# An antibody interface on a Nocardiopsis DUF4440 protein

An aspartate ringed by antibody tyrosines marked this site on the DUF4440 domain-containing protein from Nocardiopsis. All structures and binding outcomes here were predicted from models of the interface, not measured.

Target: MDPTSAVHEAITAEMRLLEPDLRADPTRARALLAPDFTEYGSSGTVYDRAAILDLLQHHNSGPAVRHRPHVHHMAGRQLAPGLVQLTYTTSTTGHRSLRSSLWRQDSDHTWRCFFHQATPTRP

Starting Fv: VH: EVQLQQSGPELVKPGASVKISCKASGYTFTSGQMHWVKQSHGKSLEWVGYTIPNIGYAGYNQKFKSKATLTLDNSSRTAYMELRSLTSEDSAVYYCVRDSDRNPFEAFAYWGQGTTLTVSS VL: DIKMTQSPSSMYASLGERVTITCKASQGIDGELSWFQQKPGKSPKTLIYRASNLKDGVPSRFSGSGSGQDYSLTISSLEYEDMGIYYCLQSDLYPLTFGAGTKLELK

Predicted starting complex, target first:
């Protein structure tokens, strides 16, 4: 497997999850998240896939669309065949977060995120 | 050890409102989600909705959105469910339920003891 | 909403028998299924999470299996204390939904 191709696919998928139209569609968003998906949110709450999909759908009906995060310093590395780590920073009005995601390629060759963590920083 | 202690039984008249409490102990209240479940007269369990303490978010089953209001008091580690415009169909046992904070894959790991609500004239 | 069809609605079985209860989801739920036991006058108690994982403290005679839309709970050798009502829950998508329950009675 080509490490550059794996990292590129994971970055592409991560950026799709940040798009407002995909986030508002729980069927499409679910397709990018593993069943065992876990998020350690910036508030210190642990979320499973179902809760994240509910929050994504709930937050895309107005102000959330207007406040898309700006992505900075996106980087990826392949930790093992079919396993990619992404790190990046997001910023919105008054909020900055360091982020890490883990992406796994399933047996059907589909990439799915199974872990995300956000650490808030001061502006 | 995780414990969810609910308020006691309620006997109320139709048209009234009631507020059921669920006090959590034995772990960090704000690290996870609290769910509410209705069980009426031996019928199947119904999910009412949930709350996320750290962000003050409440999500609802659409069936209950006009009936229930879910709130939190983080300082007292207590979740609340208010039921309004009560009818006999609201008579049920109501549970607060918590997912595991040590195993995020373990849904509905801890249940309160239940609060029996009886709506009668 | 994901509909959970649980079968049978009730059953009788003898001590030592193998018992199987099923749940079918109206769509694939990726193994996000839990099983609960409820005894009269008590809160439900979690037995199985994520289709096949036995919760700590639950006897090993309980097991879960299934994928996609079709899931089963099996008691390999029924004991007196297993009497009660069993429920499944899908936790794949909100609203979370339960099966209608299976009342297990001893002969």
């Amino acid at each position: 497997m080509d490490p550059t191709s794996a990292v590129h696919e994971a970055i592409t998928a991560e950026m799709r999850l940040l798009e407002p139209d995909l986030r508002a569609d729980p069927t499409r968003a679910r397709a990018l998240l593993a069943p065992d998906f876990t998020e350690y949110g910036s508030s210190g709450t642990v979320y499973d896939r179902a809760a994240i999909l509910d929050l994504l759908q709930h937050h895309n009906s107005g102000p959330a669309v207007r406040h898309r995060p700006h992505v900075h310093h996106m980087a990826g590395r392949q930790l093992a065949p079919g396993l990619v780590q992404l790190t990046y920073t997001t910023s919105t009005t008054g909020h900055r977060s360091l982020r890490s995601s883990l992406w796994r390629q399933d047996s059907d060759h589909t990439w799915r995120c199974f872990f995300h963590q956000a650490t808030p920083t001061r502006p | 050890e995780v414990q969810l202690q609910q308020s006691g039984p309620e006997l109320v008249k139709p048209g009234a409102s009631v507020k059921i409490s669920c006090k959590a102990s034995g772990y960090t209240f704000t690290s996870g989600q609290m769910h509410w479940v209705k069980q009426s007269h031996g019928k199947s369990l119904e999910w009412v909705g949930y709350t996320i303490p750290n962000i003050g978010y409440a999500g609802y089953n659409q069936k209950f959105k006009s009936k229930a209001t879910l709130t939190l008091d983080n300082s007292s580690r207590t979740a609340y469910m208010e039921l309004r415009s009560l009818t006999s169909e609201d008579s049920a046992v109501y549970y607060c339920v918590r997912d595991s904070d040590r195993n995020p894959f373990e849904a509905f790991a801890y249940w309160g003891q239940g609060t029996t609500l009886t709506v009668s004239s | 909403d994901i509909k959970m069809t649980q079968s049978p609605s009730s059953m009788y079985a003898s001590l030592g028998e193998r018992v199987t209860i099923t749940c079918k989801a109206s769509q694939g739920i990726d193994g996000e299924l839990s099983w609960f036991q409820q005894k009269p006058g008590k809160s439900p108690k979690t037995l199985i999470y994520r289709a096949s994982n036995l919760k700590d403290g639950v006897p090993s005679r309980f097991s879960g299996s299934g994928s996609g839309q079709d899931y089963s709970l099996t008691i390999s050798s029924l004991e007196y204390e297993d009497m009660g009502i069993y429920y499944c829950l899908q936790s794949d998508l909100y609203p979370l939904t339960f099966g209608a329950g299976t009342k297990l009675e001893l002969k």

Antibody residues carry HC (heavy chain) or LC (light chain), and unprefixed residues belong to the target. Numbering is sequential along each chain.

That aspartate, D54, met HC Y50, HC Y57 and LC Y94. Nearby, the heavy chain lay along the T45–Y47 strand, while light-chain aspartates paired with R30 and R49.

## CDR-H3 and the target strand

Trial 1 made HC F105→T in CDR-H3, where the phenylalanine had rested against D36. Predicted affinity increased, and the substitution was carried forward. Threonine kept that contact, while HC P104 met V46, LC E32 met P35 and LC D30 formed a salt bridge with R112. A smaller, polar side chain may have suited the acidic neighbour and let nearby loops settle closer.

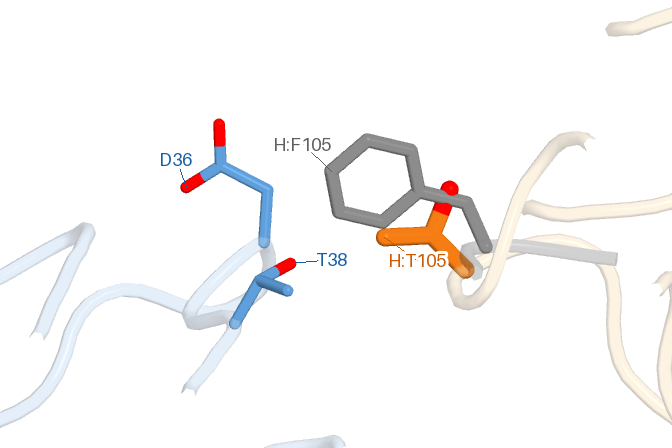
HC F105→T beside D36 and T38, with the old side chain gray, the new one orange and target residues blue. Each close-up shows one of several predicted models, with close polar atoms joined by dashes; a bond that most other predictions lack is treated as absent in the text.

Trial 2 combined HC S31→N in CDR-H1 with HC A107→R in CDR-H3. The serine had grazed V46, and the alanine had no lasting contact. Predicted binding was essentially unchanged, so neither was kept. Asparagine brushed G44 and V46, and arginine formed a salt bridge with D48. Losing the hydrogen bond from HC Q33 to the V46 backbone may have offset that gain.

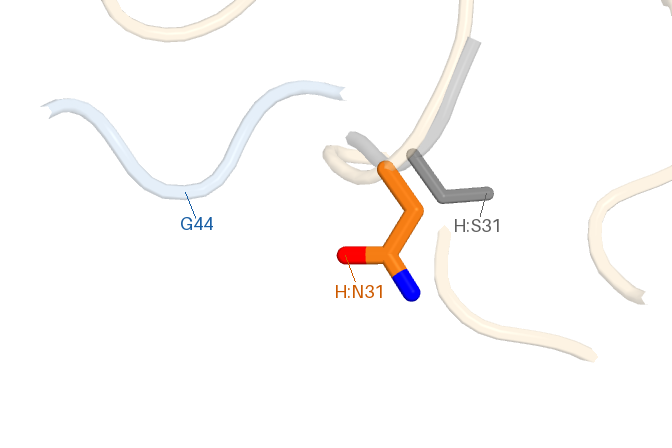
HC S31→N beside target G44.

## The light-chain loops and neighbouring CDR-H3

Trial 3 paired LC R50→K in CDR-L2 with LC Y94→F in CDR-L3. The arginine had lain against D36, and the tyrosine against A50, A51 and D54 on the helix. Predicted binding was sharply reduced. Phenylalanine kept the helix contacts, but lysine left D36 and only skimmed P35. The HC T105–D36, HC Q33–V46 and LC D30–R112 contacts also vanished. Loosening around D36 was a plausible cause, though the missing tyrosine hydroxyl could have contributed.

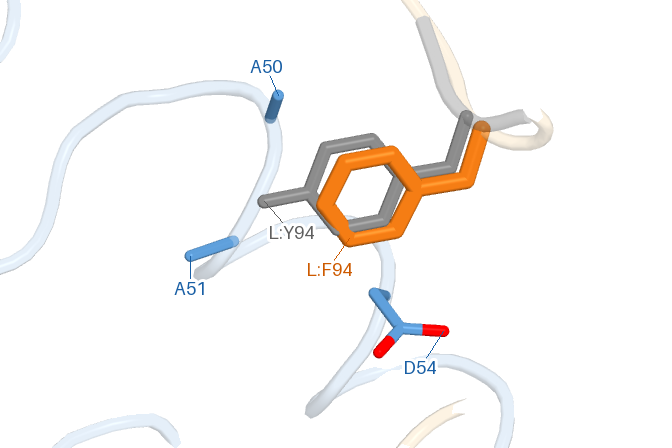
LC Y94→F beside target A50, A51 and D54.

Trial 4 repeated LC Y94→F at the helix, adding LC D30→E in CDR-L1, where aspartate had paired with R30, R49 and R112 and touched P35. Predicted affinity decreased. Both new residues kept their predecessors' partners, but HC Q33 lost its V46 hydrogen bond and HC Y50 its packing against D54. These conservative changes may have shifted the heavy chain's fit.

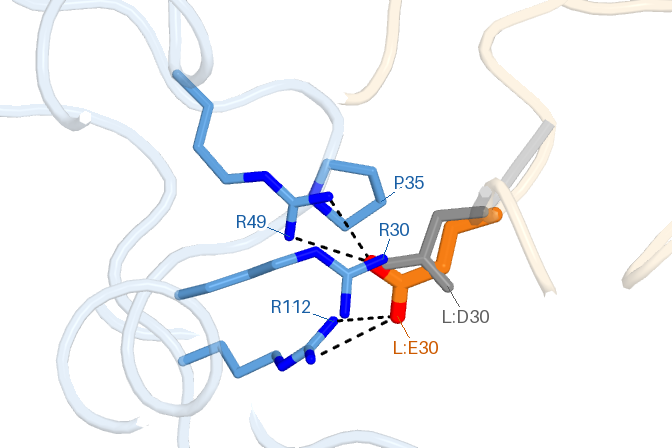
LC D30→E among target R30, P35, R49 and R112.

Trial 5 introduced LC S91→W and LC Y94→N in CDR-L3, replacing a serine that grazed A50 and the tyrosine on the helix. The calculation strongly disfavored the pair. No reliable binding arrangement emerged, so crowding by the bulky tryptophan remained a conjecture.

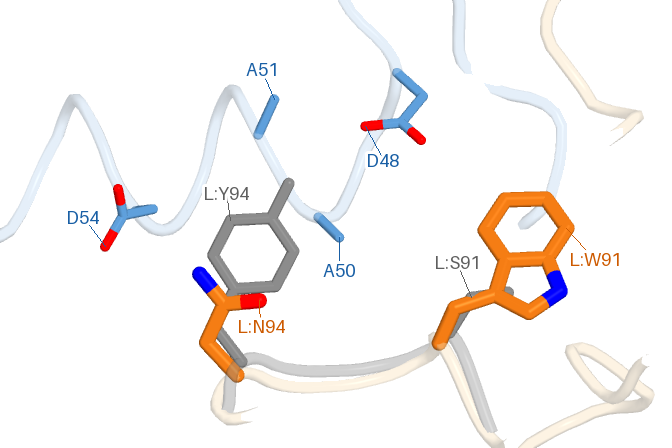
LC S91→W and LC Y94→N, overlaid on the earlier pose beside target D48, A50, A51 and D54.

Trial 6 tested HC A107→R alone, at the alanine that lacked a steady partner. It was predicted to be tolerated, without a gain, and was not kept. Again the D48 salt bridge appeared and the HC Q33 bond to V46 disappeared, suggesting an even exchange.

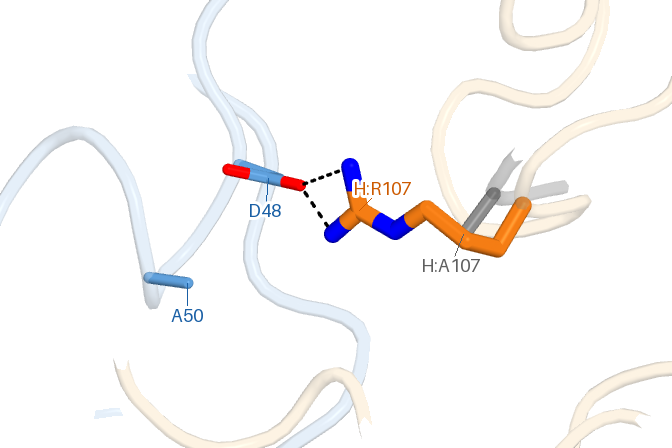
HC A107→R beside target D48 and A50.

Trial 7 joined HC P104→S in CDR-H3 to LC E32→D in CDR-L1. The proline had touched V46, and the glutamate P35. The variant was expected to be a much weaker binder. Serine hydrogen-bonded to T38, and aspartate formed a salt bridge with R49. Polar groups must shed water to pair, so these bonds may not have repaid the lost packing.

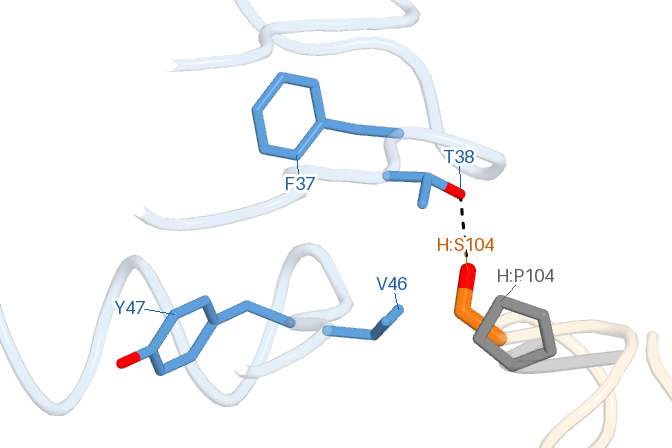
HC P104→S beside target F37, T38, V46 and Y47.

Trial 8 made HC P104→L at the V46 contact and LC Y94→N at the helix. Predicted binding was about unchanged, and the best design so far stood. Leucine spanned V46, Y47 and D48, while asparagine hydrogen-bonded to D54. HC Y57 gained a bond to H58 and HC N103 reached T38 and Y40, but HC I52 left T45 and HC T105 left D36. Broader packing by leucine may have compensated for removing the tyrosine ring.

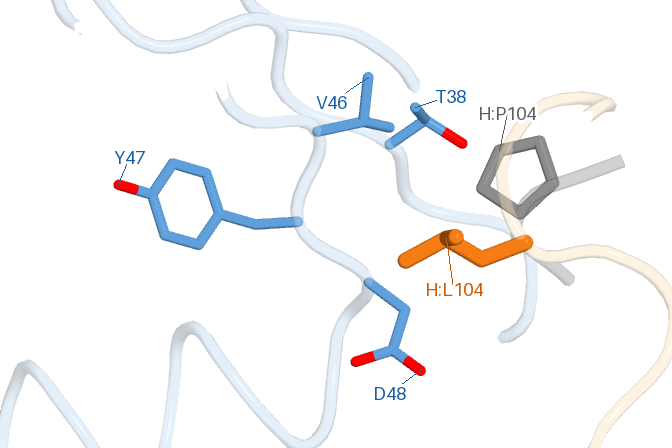
HC P104→L beside target T38, V46, Y47 and D48.

## The helix face and the D36 loop

Trial 9 combined LC D92→N with LC Y94→I in CDR-L3. The aspartate had formed salt bridges with R30 and R49, beside the tyrosine's helix contacts. The pair was predicted to be severely damaging, and the antibody could not be placed with confidence. Lost charge pairing was a likely factor, although a branched isoleucine might also have fitted poorly.

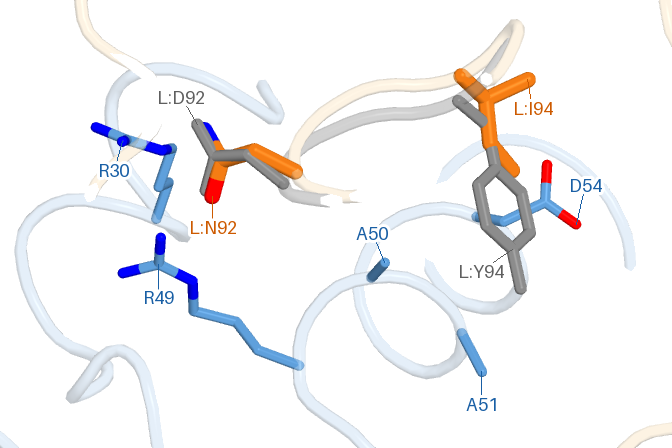
LC D92→N and LC Y94→I, overlaid on the earlier pose beside target R30, R49, A50, A51 and D54.

Trial 10 made HC G59→Y in CDR-H2, where glycine had lain just within reach of D54. Predicted affinity decreased steeply, with no dependable model of the complex. There was probably no room for another ring near D54.

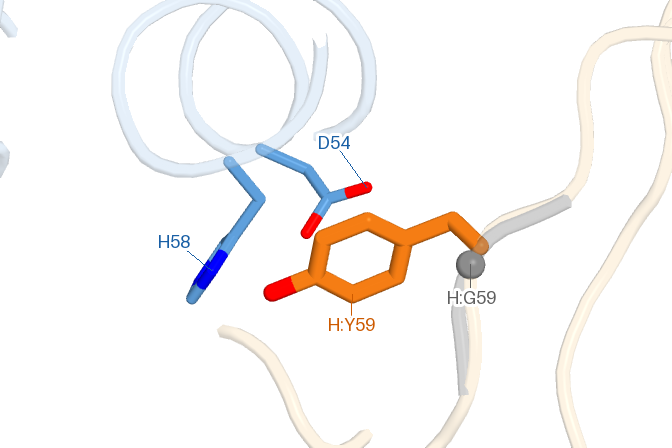
HC G59→Y, overlaid on the earlier pose beside target D54 and H58.

Trial 11, LC S91→G, removed the side chain of the serine that grazed A50. The calculation neither favored nor disfavored it, and serine stayed. Glycine made the same faint contact, suggesting that the hydroxyl contributed little.

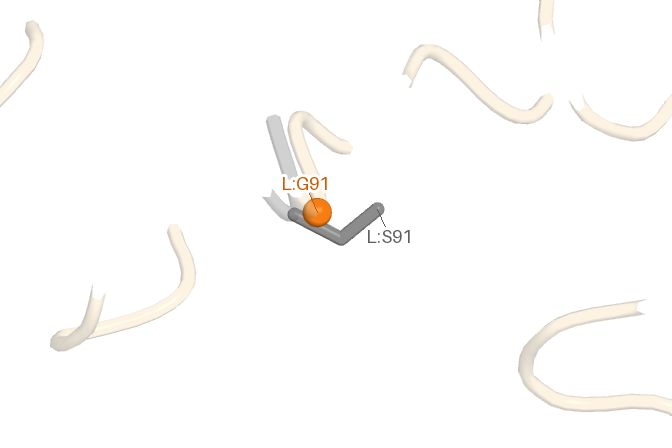
LC S91→G, with no target residue near enough to draw.

Trial 12 reversed a charge with LC R50→D, at the arginine lying against D36. Predicted binding was greatly reduced, and no trustworthy pose was found. The shorter aspartate probably gave up that packing while repelling D36.

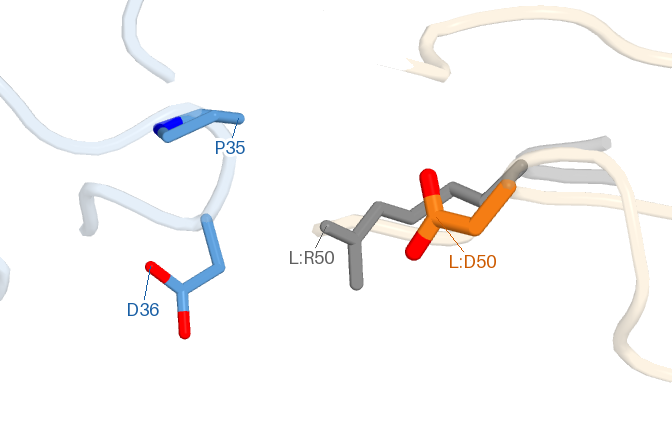
LC R50→D beside target P35 and D36.

Trial 13 paired HC T105→N at the D36 contact with LC Y94→Q over A50, A51 and D54. This was expected to be a far weaker binder. The modelled complex was too uncertain for contacts to explain the result or separate the substitutions.

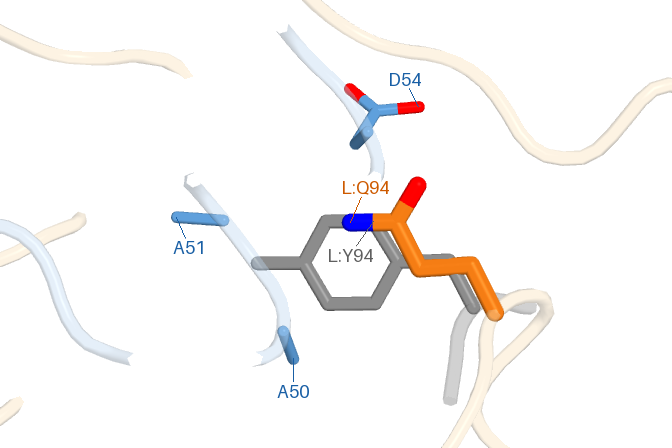
LC Y94→Q, overlaid on the earlier pose beside target A50, A51 and D54.

## CDR-H2 and the charged contacts

Trial 14 combined HC I52→L in CDR-H2 with HC A107→R. The isoleucine had touched T45 and Y47, while the alanine had no stable contact. The pair was predicted to be advantageous and became the best design so far. Leucine kept those partners and also reached L55, and arginine paired with D48. HC Q33 moved its hydrogen bond from V46 to D48, HC Y50 met A51 and HC P53 packed against T45, while LC L93 left R30. Since arginine alone had been neutral, leucine's shape probably mattered, either by itself or together with the arginine.

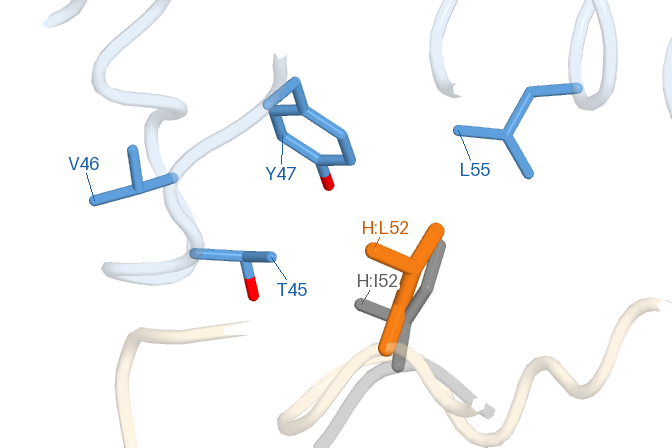
HC I52→L beside target T45, V46, Y47 and L55.

Trial 15 added HC N54→W in CDR-H2 and LC D92→W to that design. The asparagine had hydrogen-bonded to T45 and the S43 backbone, and the aspartate had paired with R30 and R49. The calculation heavily disfavored the variant. HC W54 only brushed S43, G44 and T45. LC W92 lay against both arginines, with a backbone hydrogen bond to R30 but no salt bridges. The HC I55–L55, HC P104–V46 and LC D30–R30 contacts were also lost. Bulk apparently could not replace well-placed polar groups.

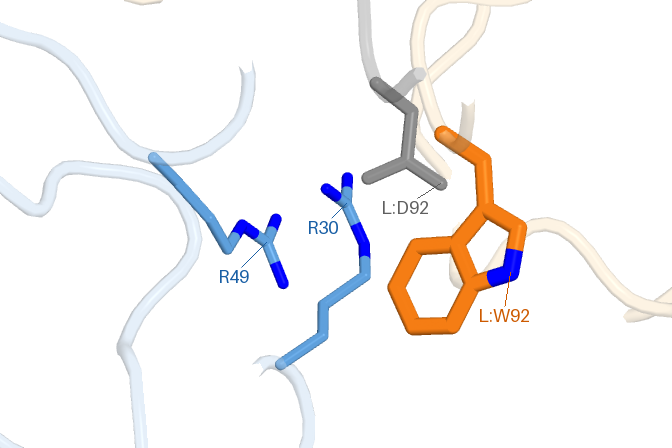
LC D92→W beside target R30 and R49.

## The whole interface

The overall best design came from trial 14 and carried HC I52→L, HC F105→T and HC A107→R. Its predicted binding was greatly improved over the start, with moderate confidence in the modelled interface.

Final Fv: VH: EVQLQQSGPELVKPGASVKISCKASGYTFTSGQMHWVKQSHGKSLEWVGYTLPNIGYAGYNQKFKSKATLTLDNSSRTAYMELRSLTSEDSAVYYCVRDSDRNPTERFAYWGQGTTLTVSS VL: DIKMTQSPSSMYASLGERVTITCKASQGIDGELSWFQQKPGKSPKTLIYRASNLKDGVPSRFSGSGSGQDYSLTISSLEYEDMGIYYCLQSDLYPLTFGAGTKLELK

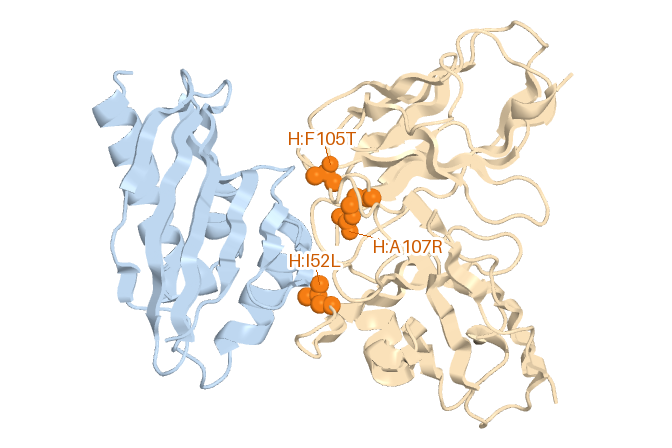
The final complex, with the target pale blue, the antibody pale orange and side chains that differ from the start as orange spheres.

The predictions favored acidic residues at LC 30 and LC 92 facing R30 and R49, and LC R50 with the small, polar HC T105 beside D36. Along the strand, they favored nonpolar packing from HC L52, accompanied by HC R107 at D48, and proline or possibly leucine at HC 104. The best model also retained hydrogen bonds from HC N54 to S43 and T45, and from HC Y50 and HC Y57 to D54. Tyrosine remained the safest choice at LC 94, although it was never changed alone and asparagine was tolerated in one pairing.

The clearest things to avoid in these predictions were negative charge at LC 50 and a large ring at HC 59. On the less direct evidence of paired substitutions, they also disfavored removing the LC 92 charge or placing tryptophan at LC 91 or HC 54.